A helical minibinder against a Streptomycetaceae 2'-5' RNA ligase

The starting design is a 77-residue minibinder that lays three helices and a short tail against a 2'-5' RNA ligase from Streptomycetaceae. Nothing here is measured in an experiment: both the structures and the effects on binding are computed predictions.

The starting binder: GLSSEELAEITRGLPPGSPEHKELQRQYFENIKADQAQYNASLAAILASDSDDDDEDNPKSVPGRVKRLKEAYRPDQ

The target, possibly a single domain of the enzyme: MKAFHPTFGRQPWPDGVRVLQVYALPDLSAGSALRTLLGDLRKSLAGFPVVPVPDDHAHITLDMITSTPPDAIGEAERRELADRLRTAVAGTGPLVLQAGSPLAYRTGVRLDLHPDHQLAVLQHRVRSAIHQVCGPDSTAYPLGVLHMTAGYAAADVDTDELAQVIHRVRPGHAPFTVRRIELIEVYWQRVPVDGSDASGRRIRWDTVAAVPLDDVPTAGLHATSDSR

The two are predicted to dock like this:
């Protein structure tokens, strides 16, 4: 496992530089199985130079706007983008997924997501919404496999040693629900790591717009009316 | 102008929202724009080449070259 350095393509992402992105956020209500899994992962990772993602920053990246700095996107364009994102989620109720198993990735620890097909459809709609406002070149980087990052490596780590430790986390899966997406300005904060000259990275963001998914599908309302 | 590494060093010392910070952010996004233009040009050149090998595990095939190009440009976040 290699130390994590944020990038876009081949371009290092400087600390404090902001990028406008769209995240799906898990419901992390108190006592949720996902909070327990993330907490158990933090305990298992305490012996490694891995900076944990805090619970209030658990996230799933849907897309990124890389053509323009966020401060060059005016208030009117931000409102239009939020409105297009509302259209993109229309007819999508809450998404229920499983997080896990924990995976030792190249630069950190990730949770796999399953089933991910409905979230991948939402990702495509989000990209289309961004292109309608910001143009087709605004999101041109290839998207990876949908995941939830649990921690970022601050230094090189023995992947085999770390993989054995995270494999023992039980339960290794947690149900969760996505009830909203958010338009956000993302940046990285340097954090010190004990016994390393290198700094770790903590993800940070400010919310521009929160976009809730539908609570009840429109077709479900007709079916529900017949049963009453 | 400045490389993304040079921009990272200079940007770390600047207050967010200052005119200097805004200009460095603009330069970083111009570097991203140039990077994306190079990705698109490289992809177009691969897709314009003739190959009868459709094995994406072959690094010389069109699918194999597209796969490697995408991995080289995939964001790490």
């Amino acid at each position: 496992m290699k130390a994590f350095h944020p990038t876009f393509g081949r371009q290092p992402w400087p600390d404090g530089v902001r990028v406008l992105q769209v995240y799906a956020l898990p419901d992390l209500s108190a006592g949720s199985a996902l909070r327990t899994l993330l907490g158990d992962l933090r305990k298992s990772l305490a012996g490694f130079p891995v900076v944990p993602v805090p619970d209030d920053h658990a996230h799933i990246t849907l897309d990124m706007i890389t053509s323009t700095p966020p401060d060059a996107i005016g208030e009117a364009e931000r409102r239009e983008l939020a409105d297009r994102l509302r259209t993109a989620v229309a007819g999508t109720g809450p998404l229920v997924l499983q997080a896990g198993s924990p995976l030792a990735y190249r630069t950190g620890v990730r949770l796999d997501l399953h089933p991910d097909h409905q979230l991948a459809v939402l990702q495509h709609r989000v990209r289309s919404a961004i292109h309608q406002v910001c143009g087709p070149d605004s999101t041109a980087y290839p998207l990876g496999v949908l995941h939830m990052t649990a921690g970022y490596a601050a230094a090189d780590v023995d992947t085999d040693e770390l993989a054995q430790v995270i494999h023992r986390v039980r339960p290794g899966h947690a149900p969760f629900t996505v009830r909203r997406i958010e338009l956000i300005e993302v940046y990285w904060q340097r954090v010190p790591v004990d016994g390393s000259d290198a700094s770790g990275r903590r993800i940070r963001w400010d919310t521009v717009a929160a976009v809730p998914l539908d609570d009840v599908p429109t077709a479900g309302l007709h079916a529900t009316s017949d049963s009453r | 102008g400045l490389s993304s590494e040079e921009l990272a060093e200079i940007t770390r010392g600047l207050p967010p929202g200052s005119p200097e910070h805004k200009e460095l952010q603009r330069q970083y996004f111009e570097n991203i724009k140039a990077d994306q233009a190079q990705y698109n040009a490289s992809l177009a050149a691969i897709l314009a080449s003739d190959s009868d090998d459709d094995d994406e595990d072959n690094p010389k095939s069109v699918p194999g070259r597209v796969k490697r190009l995408k991995e080289a440009y995939r964001p790490d976040q």

The binder's first helix rests on the target loop carrying Q11, P12 and P14. Along the second helix, binder Y28 lies against that same loop, F29 sits among target V19, T66, T68, P69 and P70, and binder I32 meets target F8 and Y141. The third helix reaches target R10, Y141 and P142, and the tail runs past target F8, T7 and F4. Each design below changes binder residues in the incumbent, the best design so far, and is compared with it.

What happens when K22->E reverses a charge on the second helix? Predicted binding stays about the same, and the starting design remains the incumbent. The lysine only grazes target D71. Glutamate puts a negative charge near that aspartate, and binder Y73 loses its hydrogen bond to target R10. The original charge pair is probably too loose to contribute much.

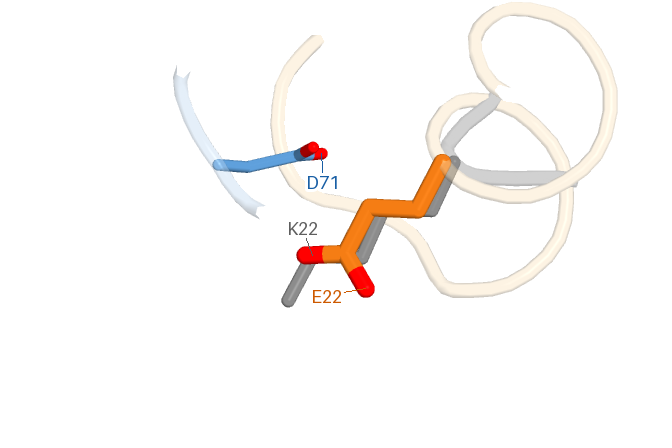
K22->E beside target D71, with the old side chain gray, the new one orange and target residues blue. Each close-up shows one of several predicted models, with close polar atoms joined by dashes; the description keeps to bonds found in a majority of the models.

How does R74->H, at the start of the tail, fare? It is predicted to impair binding and is dropped. Arginine lies against target G144, whereas the shorter, mostly uncharged histidine cannot be placed reliably, so there are no new contacts to explain the loss.

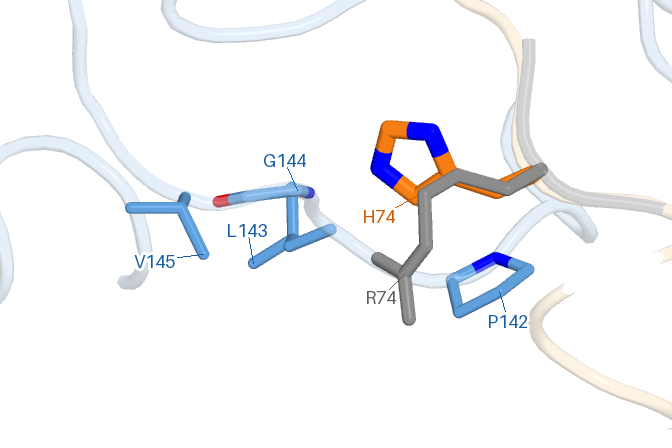
R74->H with target P142, L143, G144 and V145.

Does it matter if I32->L moves a side-chain branch on the second helix? The change is predicted to improve binding greatly, and this design becomes the incumbent. Isoleucine touches target F8 and Y141; leucine keeps F8 and trades Y141 for Q11 and T66. Branching one carbon farther from the backbone may let the same hydrophobic volume fit this site better. Elsewhere, binder H21 gains a hydrogen bond to the backbone of target G16, although binder Y39 leaves target P142.

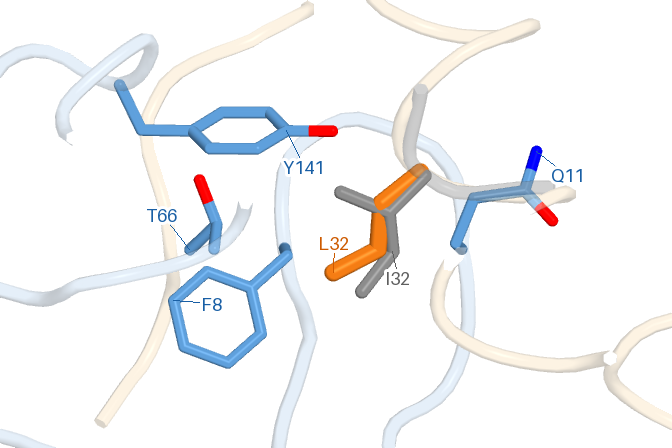
I32->L among target F8, Q11, T66 and Y141.

What does D35->H do, one turn farther along? It is computed to be strongly unfavorable, so aspartate stays. Binder D35 hydrogen-bonds to both Q11 and Y141, linking two target loops, while histidine only brushes target F8, G9 and Y141. The first helix also loses contacts with target Q11 and P14. A compact carboxylate seems suited to accepting these bonds in a way the bulkier ring is not.

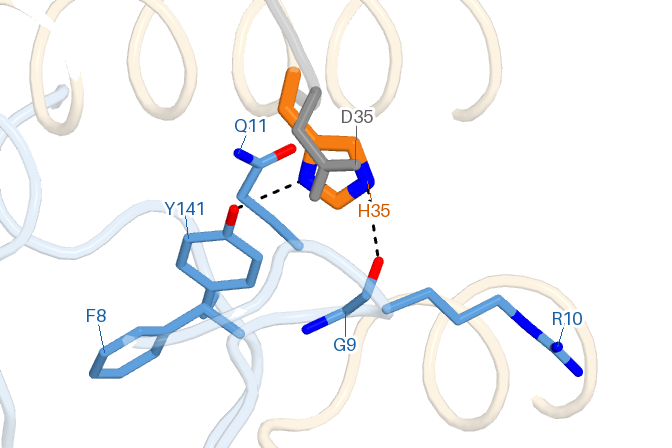
D35->H with target F8, G9, Q11 and Y141.

And if D76->I puts a hydrophobic side chain in the tail? The computed effect is about neutral, and the incumbent stands. Aspartate touches target F4 and hydrogen-bonds to target T107. Isoleucine gives up T107 but keeps F4 and the backbone hydrogen bonding to target T7, which suggests that the main chain does much of the work here.

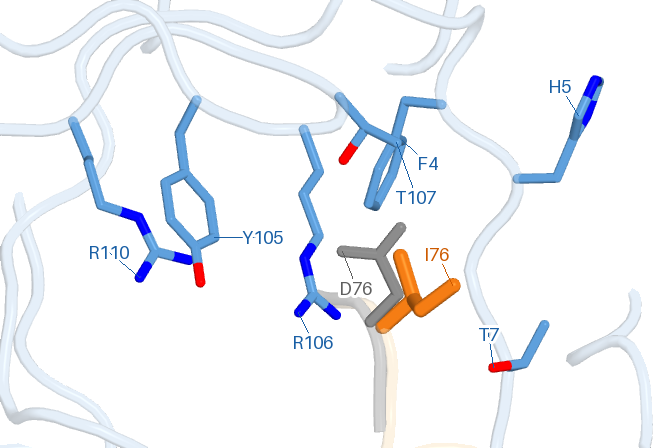
D76->I near target F4, T7 and T107.

What comes of T11->S + N31->L + D76->V together? Predicted binding hardly moves, and none of the three is kept. Binder position 11 trades packing against target P14 for a hydrogen bond to the backbone of target D15. Binder L31 meets target Q11 more fully than asparagine does, while binder D35 loses its bond to that glutamine. Valine, like isoleucine, retains target F4 and T7 and lets go of T107. Gains and losses may cancel.

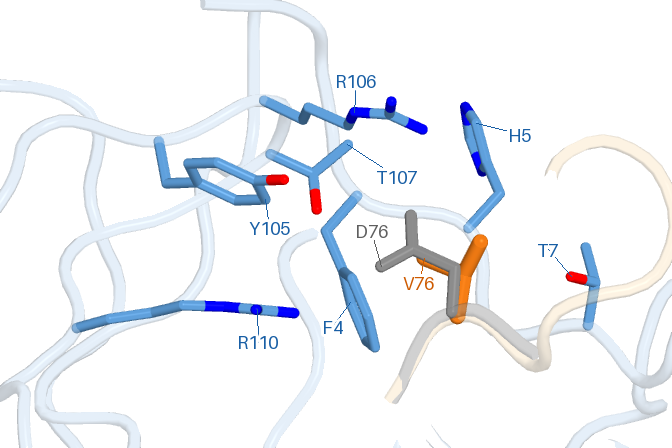
D76->V near target F4, T7 and T107.

How does A8->V + N40->Q + D76->K compare? The set is predicted to improve binding, and all three changes pass into the new incumbent. Binder V8 covers target P12 as well as the P14 that alanine reaches. Binder Q40 just reaches target A140, where asparagine has no lasting contact. Binder K76 loses target F4 and T107 but keeps the backbone pairing with T7. Fuller packing on the prolines is a plausible contributor, though no single change can be credited.

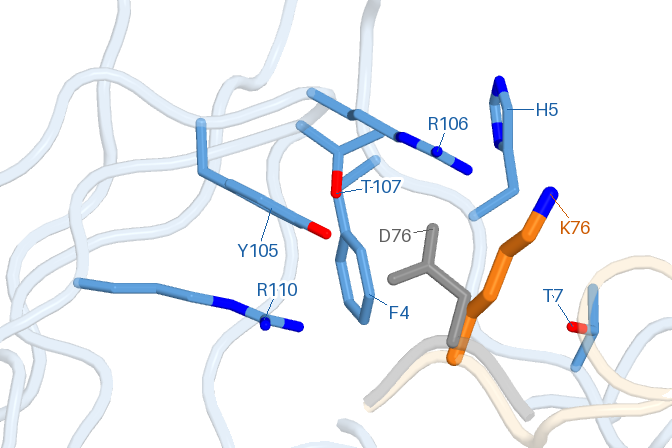
D76->K with target F4, T7, R106 and T107.

What follows when F29->W enlarges an aromatic ring on the second helix? It is predicted to impair binding severely and is set aside. Tryptophan keeps phenylalanine's contacts with target V19, T66, T68 and P69, but exchanges P70 for S67. Nearby, binder Q25 loses its hydrogen bond to the backbone of target R18 and its packing against target P69. The larger ring may fit only by displacing its neighbors.

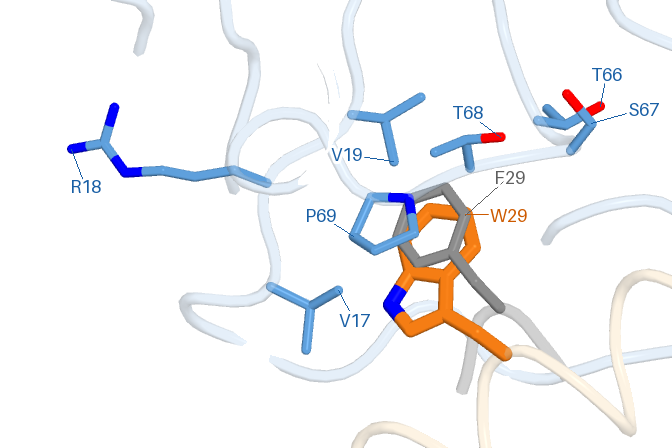
F29->W among target V19, T66, S67, T68 and P69.

Where does S4->M + E71->T + P75->V lead? It is computed to be roughly neutral, leaving the incumbent in place. Binder M4 forfeits serine's hydrogen bond to target Q11 and only skims target P14, and binder T71 loses glutamate's salt bridge to target R106. In the tail, valine occupies proline's site against target F8, M64 and Y141. The lost polar contacts may be dispensable, or offset by new packing such as binder Y28 against target F8.

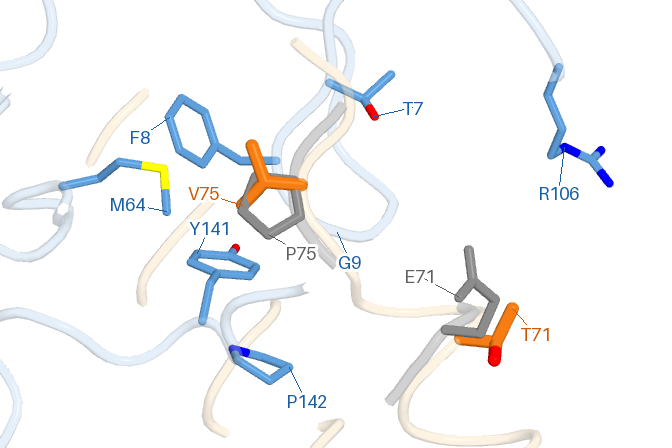
P75->V and E71->T with target F8, M64, R106 and Y141.

What about R12->E, a charge reversal on the first helix? Binding is predicted to be essentially unchanged, and arginine stays. Binder R12 sits near the positive target R190, while glutamate lies against the negative target D15. With both signs close by, the reversal seems to swap one repulsion for another.

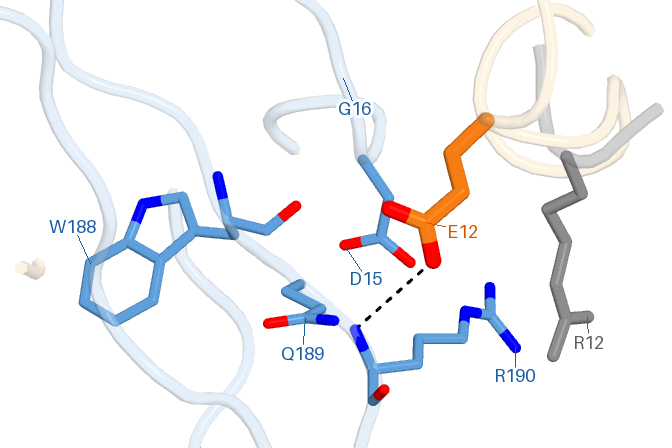
R12->E near target D15 and R190, with the old binder laid onto the new pose.

What happens when F29->L exchanges an aromatic side chain for an aliphatic one? The change is computed to be very unfavorable, and the incumbent keeps its phenylalanine. The ring touches target V19, T66, T68, P69 and P70, but leucine's placement is too uncertain for its contacts to explain the result. The smaller, branched side chain may be unable to cover the same surface.

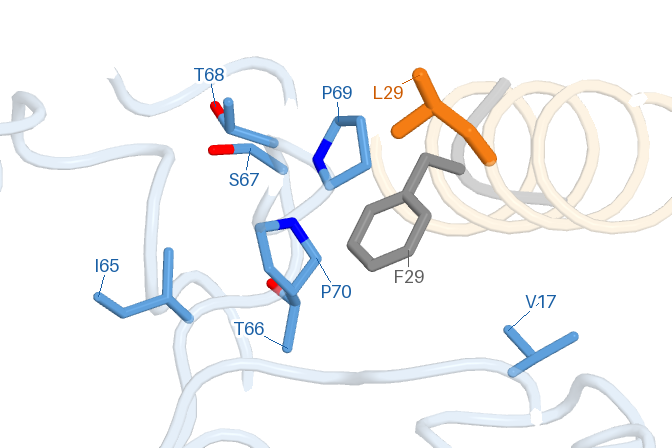
F29->L with target T66, T68, P69 and P70.

What if E5->F + R12->I + R74->L replaces three charges with hydrophobic groups? The predicted result is level with the incumbent, which is retained. Binder F5 touches target P12 as glutamate does, and binder I12 rests on target R190 without the repulsion. Binder L74 loses arginine's hydrogen bond to the backbone of target L143, but still contacts L143 and G144 and adds P142. The salt bridge from binder E71 to target R106 also disappears, perhaps offsetting the added packing.

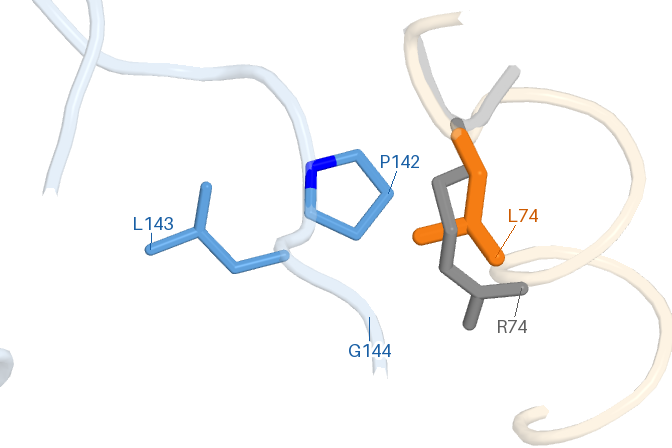
R74->L against target P142, L143 and G144.

How does Y73->L on the third helix turn out? It is computed to be unfavorable, so tyrosine remains. Tyrosine spreads across target G9, R10 and P142. Leucine keeps the backbone hydrogen bond to G9 but packs against P142 alone, and binder D35 loses its bonds to target Q11 and the R10 backbone. The broad ring probably helps seat the binder against both loops at once.

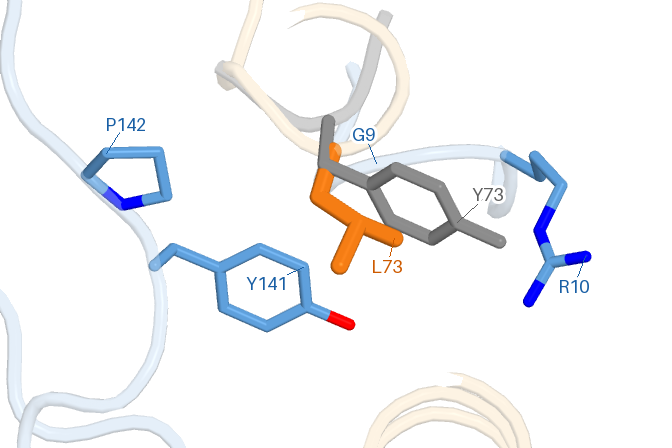
Y73->L with target G9, R10, Y141 and P142.

Does Q77->E, at the tip of the tail, make a difference? Hardly any is predicted, and the change is not carried forward. Glutamine lies against target W13 and hydrogen-bonds to target Q21, whereas glutamate touches and bonds to target T61. The end of the chain appears able to switch polar partners at little cost.

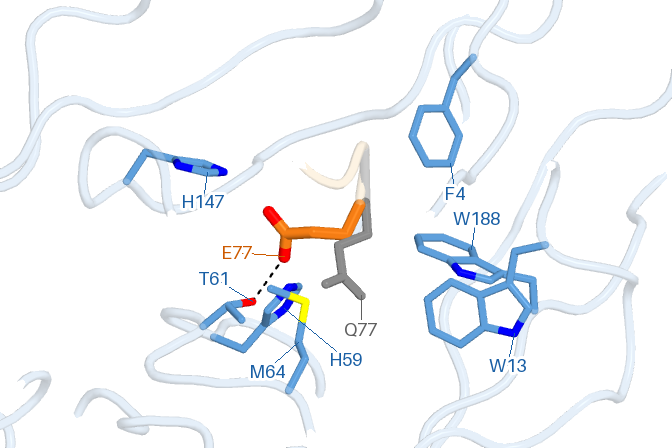
Q77->E near target W13, T61 and H147.

What is the effect of F29->A + L32->Y + A72->E? The combination is computed to be highly unfavorable and is discarded. In the incumbent, F29 fills the site between target V19 and P70, binder L32 meets target F8 and Q11, and binder A72 lightly touches target G9 and R10. None of the replacements can be positioned with confidence. Removing one ring and crowding in another could both hurt, but their effects cannot be separated from that of the added charge.

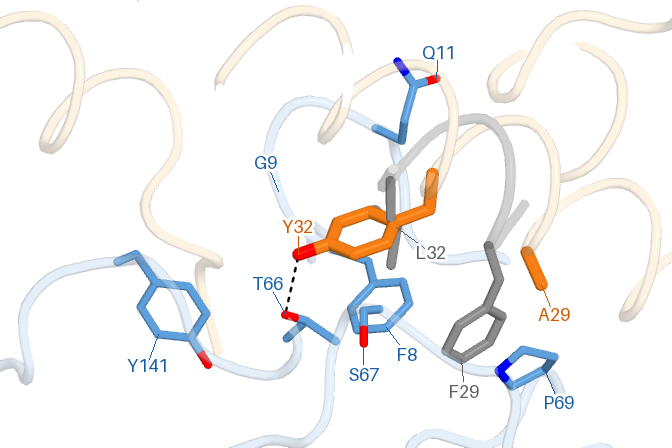
L32->Y and F29->A with target F8, Q11, T66, P69 and Y141.

What does F29->I do on its own? It is predicted to impair binding, and phenylalanine is kept. Isoleucine contacts the target stretch from T66 to P69 but misses V19 and P70, both of which the ring reaches. Binder K33 gains a hydrogen bond to the backbone of target S67, apparently too little to compensate. Hydrophobicity alone does not seem to satisfy this site.

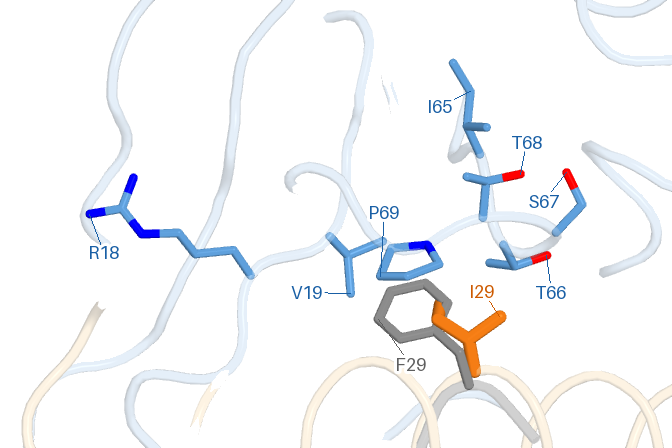
F29->I with target V19, T66, S67, T68 and P69.

And when L24->V shortens a side chain on the second helix? The change is computed to be favorable, and this design takes over as the incumbent. Leucine has no persistent target contact, but valine settles against target P14. Binder Y28 gains packing against target F8 while losing a hydrogen bond to the backbone of target P12. The compact side chain may let the helix sit more snugly on this loop.

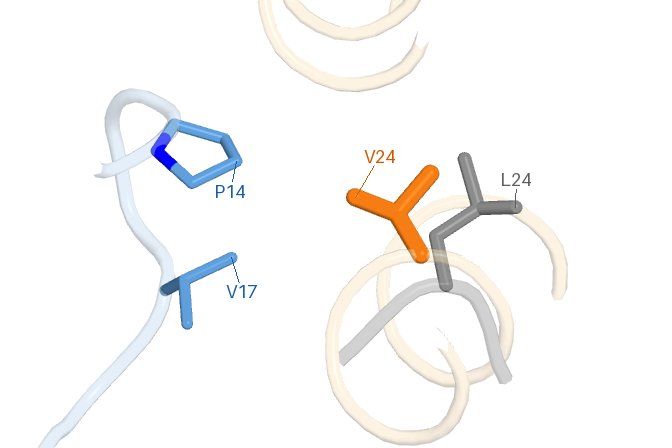
L24->V beside target P14 and V17.

How does S4->R + H21->Q + F29->V fare? It is predicted to impair binding greatly, and the incumbent holds. Binder R4 still lies against target Q11 and P12, but its hydrogen bond moves from Q11 to the R10 backbone. Binder Q21 bonds to the backbone of target G16 instead of D15 and loses histidine's packing on G16 and V17. Binder V29 reaches only target S67 and P69. Given the other variants at position 29, the missing ring is the likeliest cause, though this design does not isolate it.

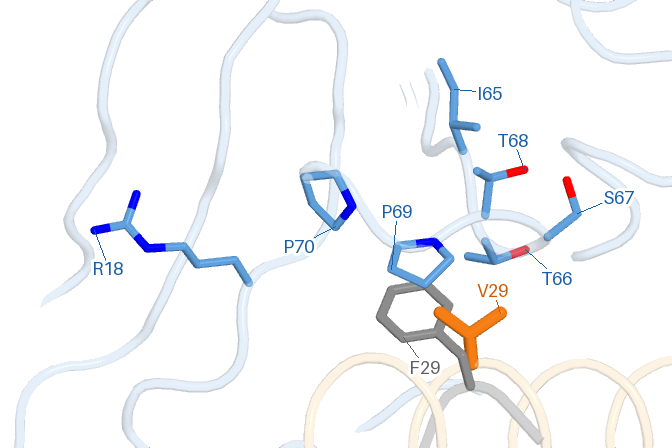
F29->V with target T66, S67, T68, P69 and P70.

The best design overall carries A8->V + L24->V + I32->L + N40->Q + D76->K. It is predicted to bind far better than the start, and its interface is modelled with confidence.

Its sequence: GLSSEELVEITRGLPPGSPEHKEVQRQYFENLKADQAQYQASLAAILASDSDDDDEDNPKSVPGRVKRLKEAYRPKQ

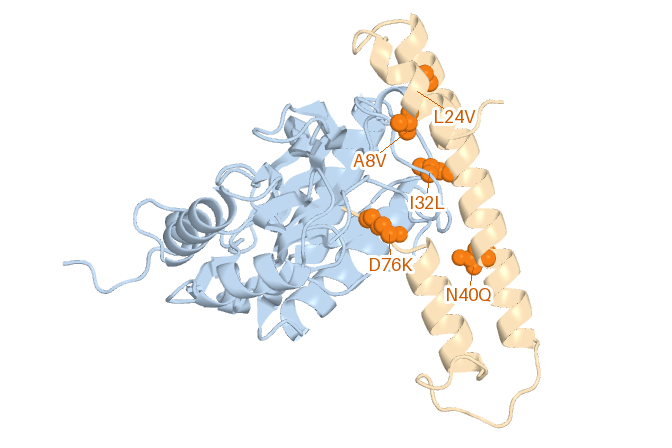
The whole final complex, with the target pale blue, the binder pale orange and the side chains that differ from the start as orange spheres.

What, then, does this target want from a binder? The predictions favor a closely fitted second helix. That means phenylalanine at binder position 29 to span target V19 and the stretch from T66 to P70, leucine at 32 against target F8, Q11 and T66, and aspartate at 35 to link target Q11 and Y141. They also favor a compact valine at binder position 24 beside target P14, and tyrosine at 73 across target G9, R10 and P142. Binder Q25 and Y28 make extensive contacts but are never varied, while V8, Q40 and K76 are supported only as a group.

Predicted binding tolerates the substitutions tried at binder positions 12, 22, 76 and 77, and every residue tried at 76 keeps its backbone paired with target T7. The changes to avoid, on these predictions, are histidine at binder position 35 or 74, leucine at 73, and either a larger ring or an aliphatic side chain in place of F29.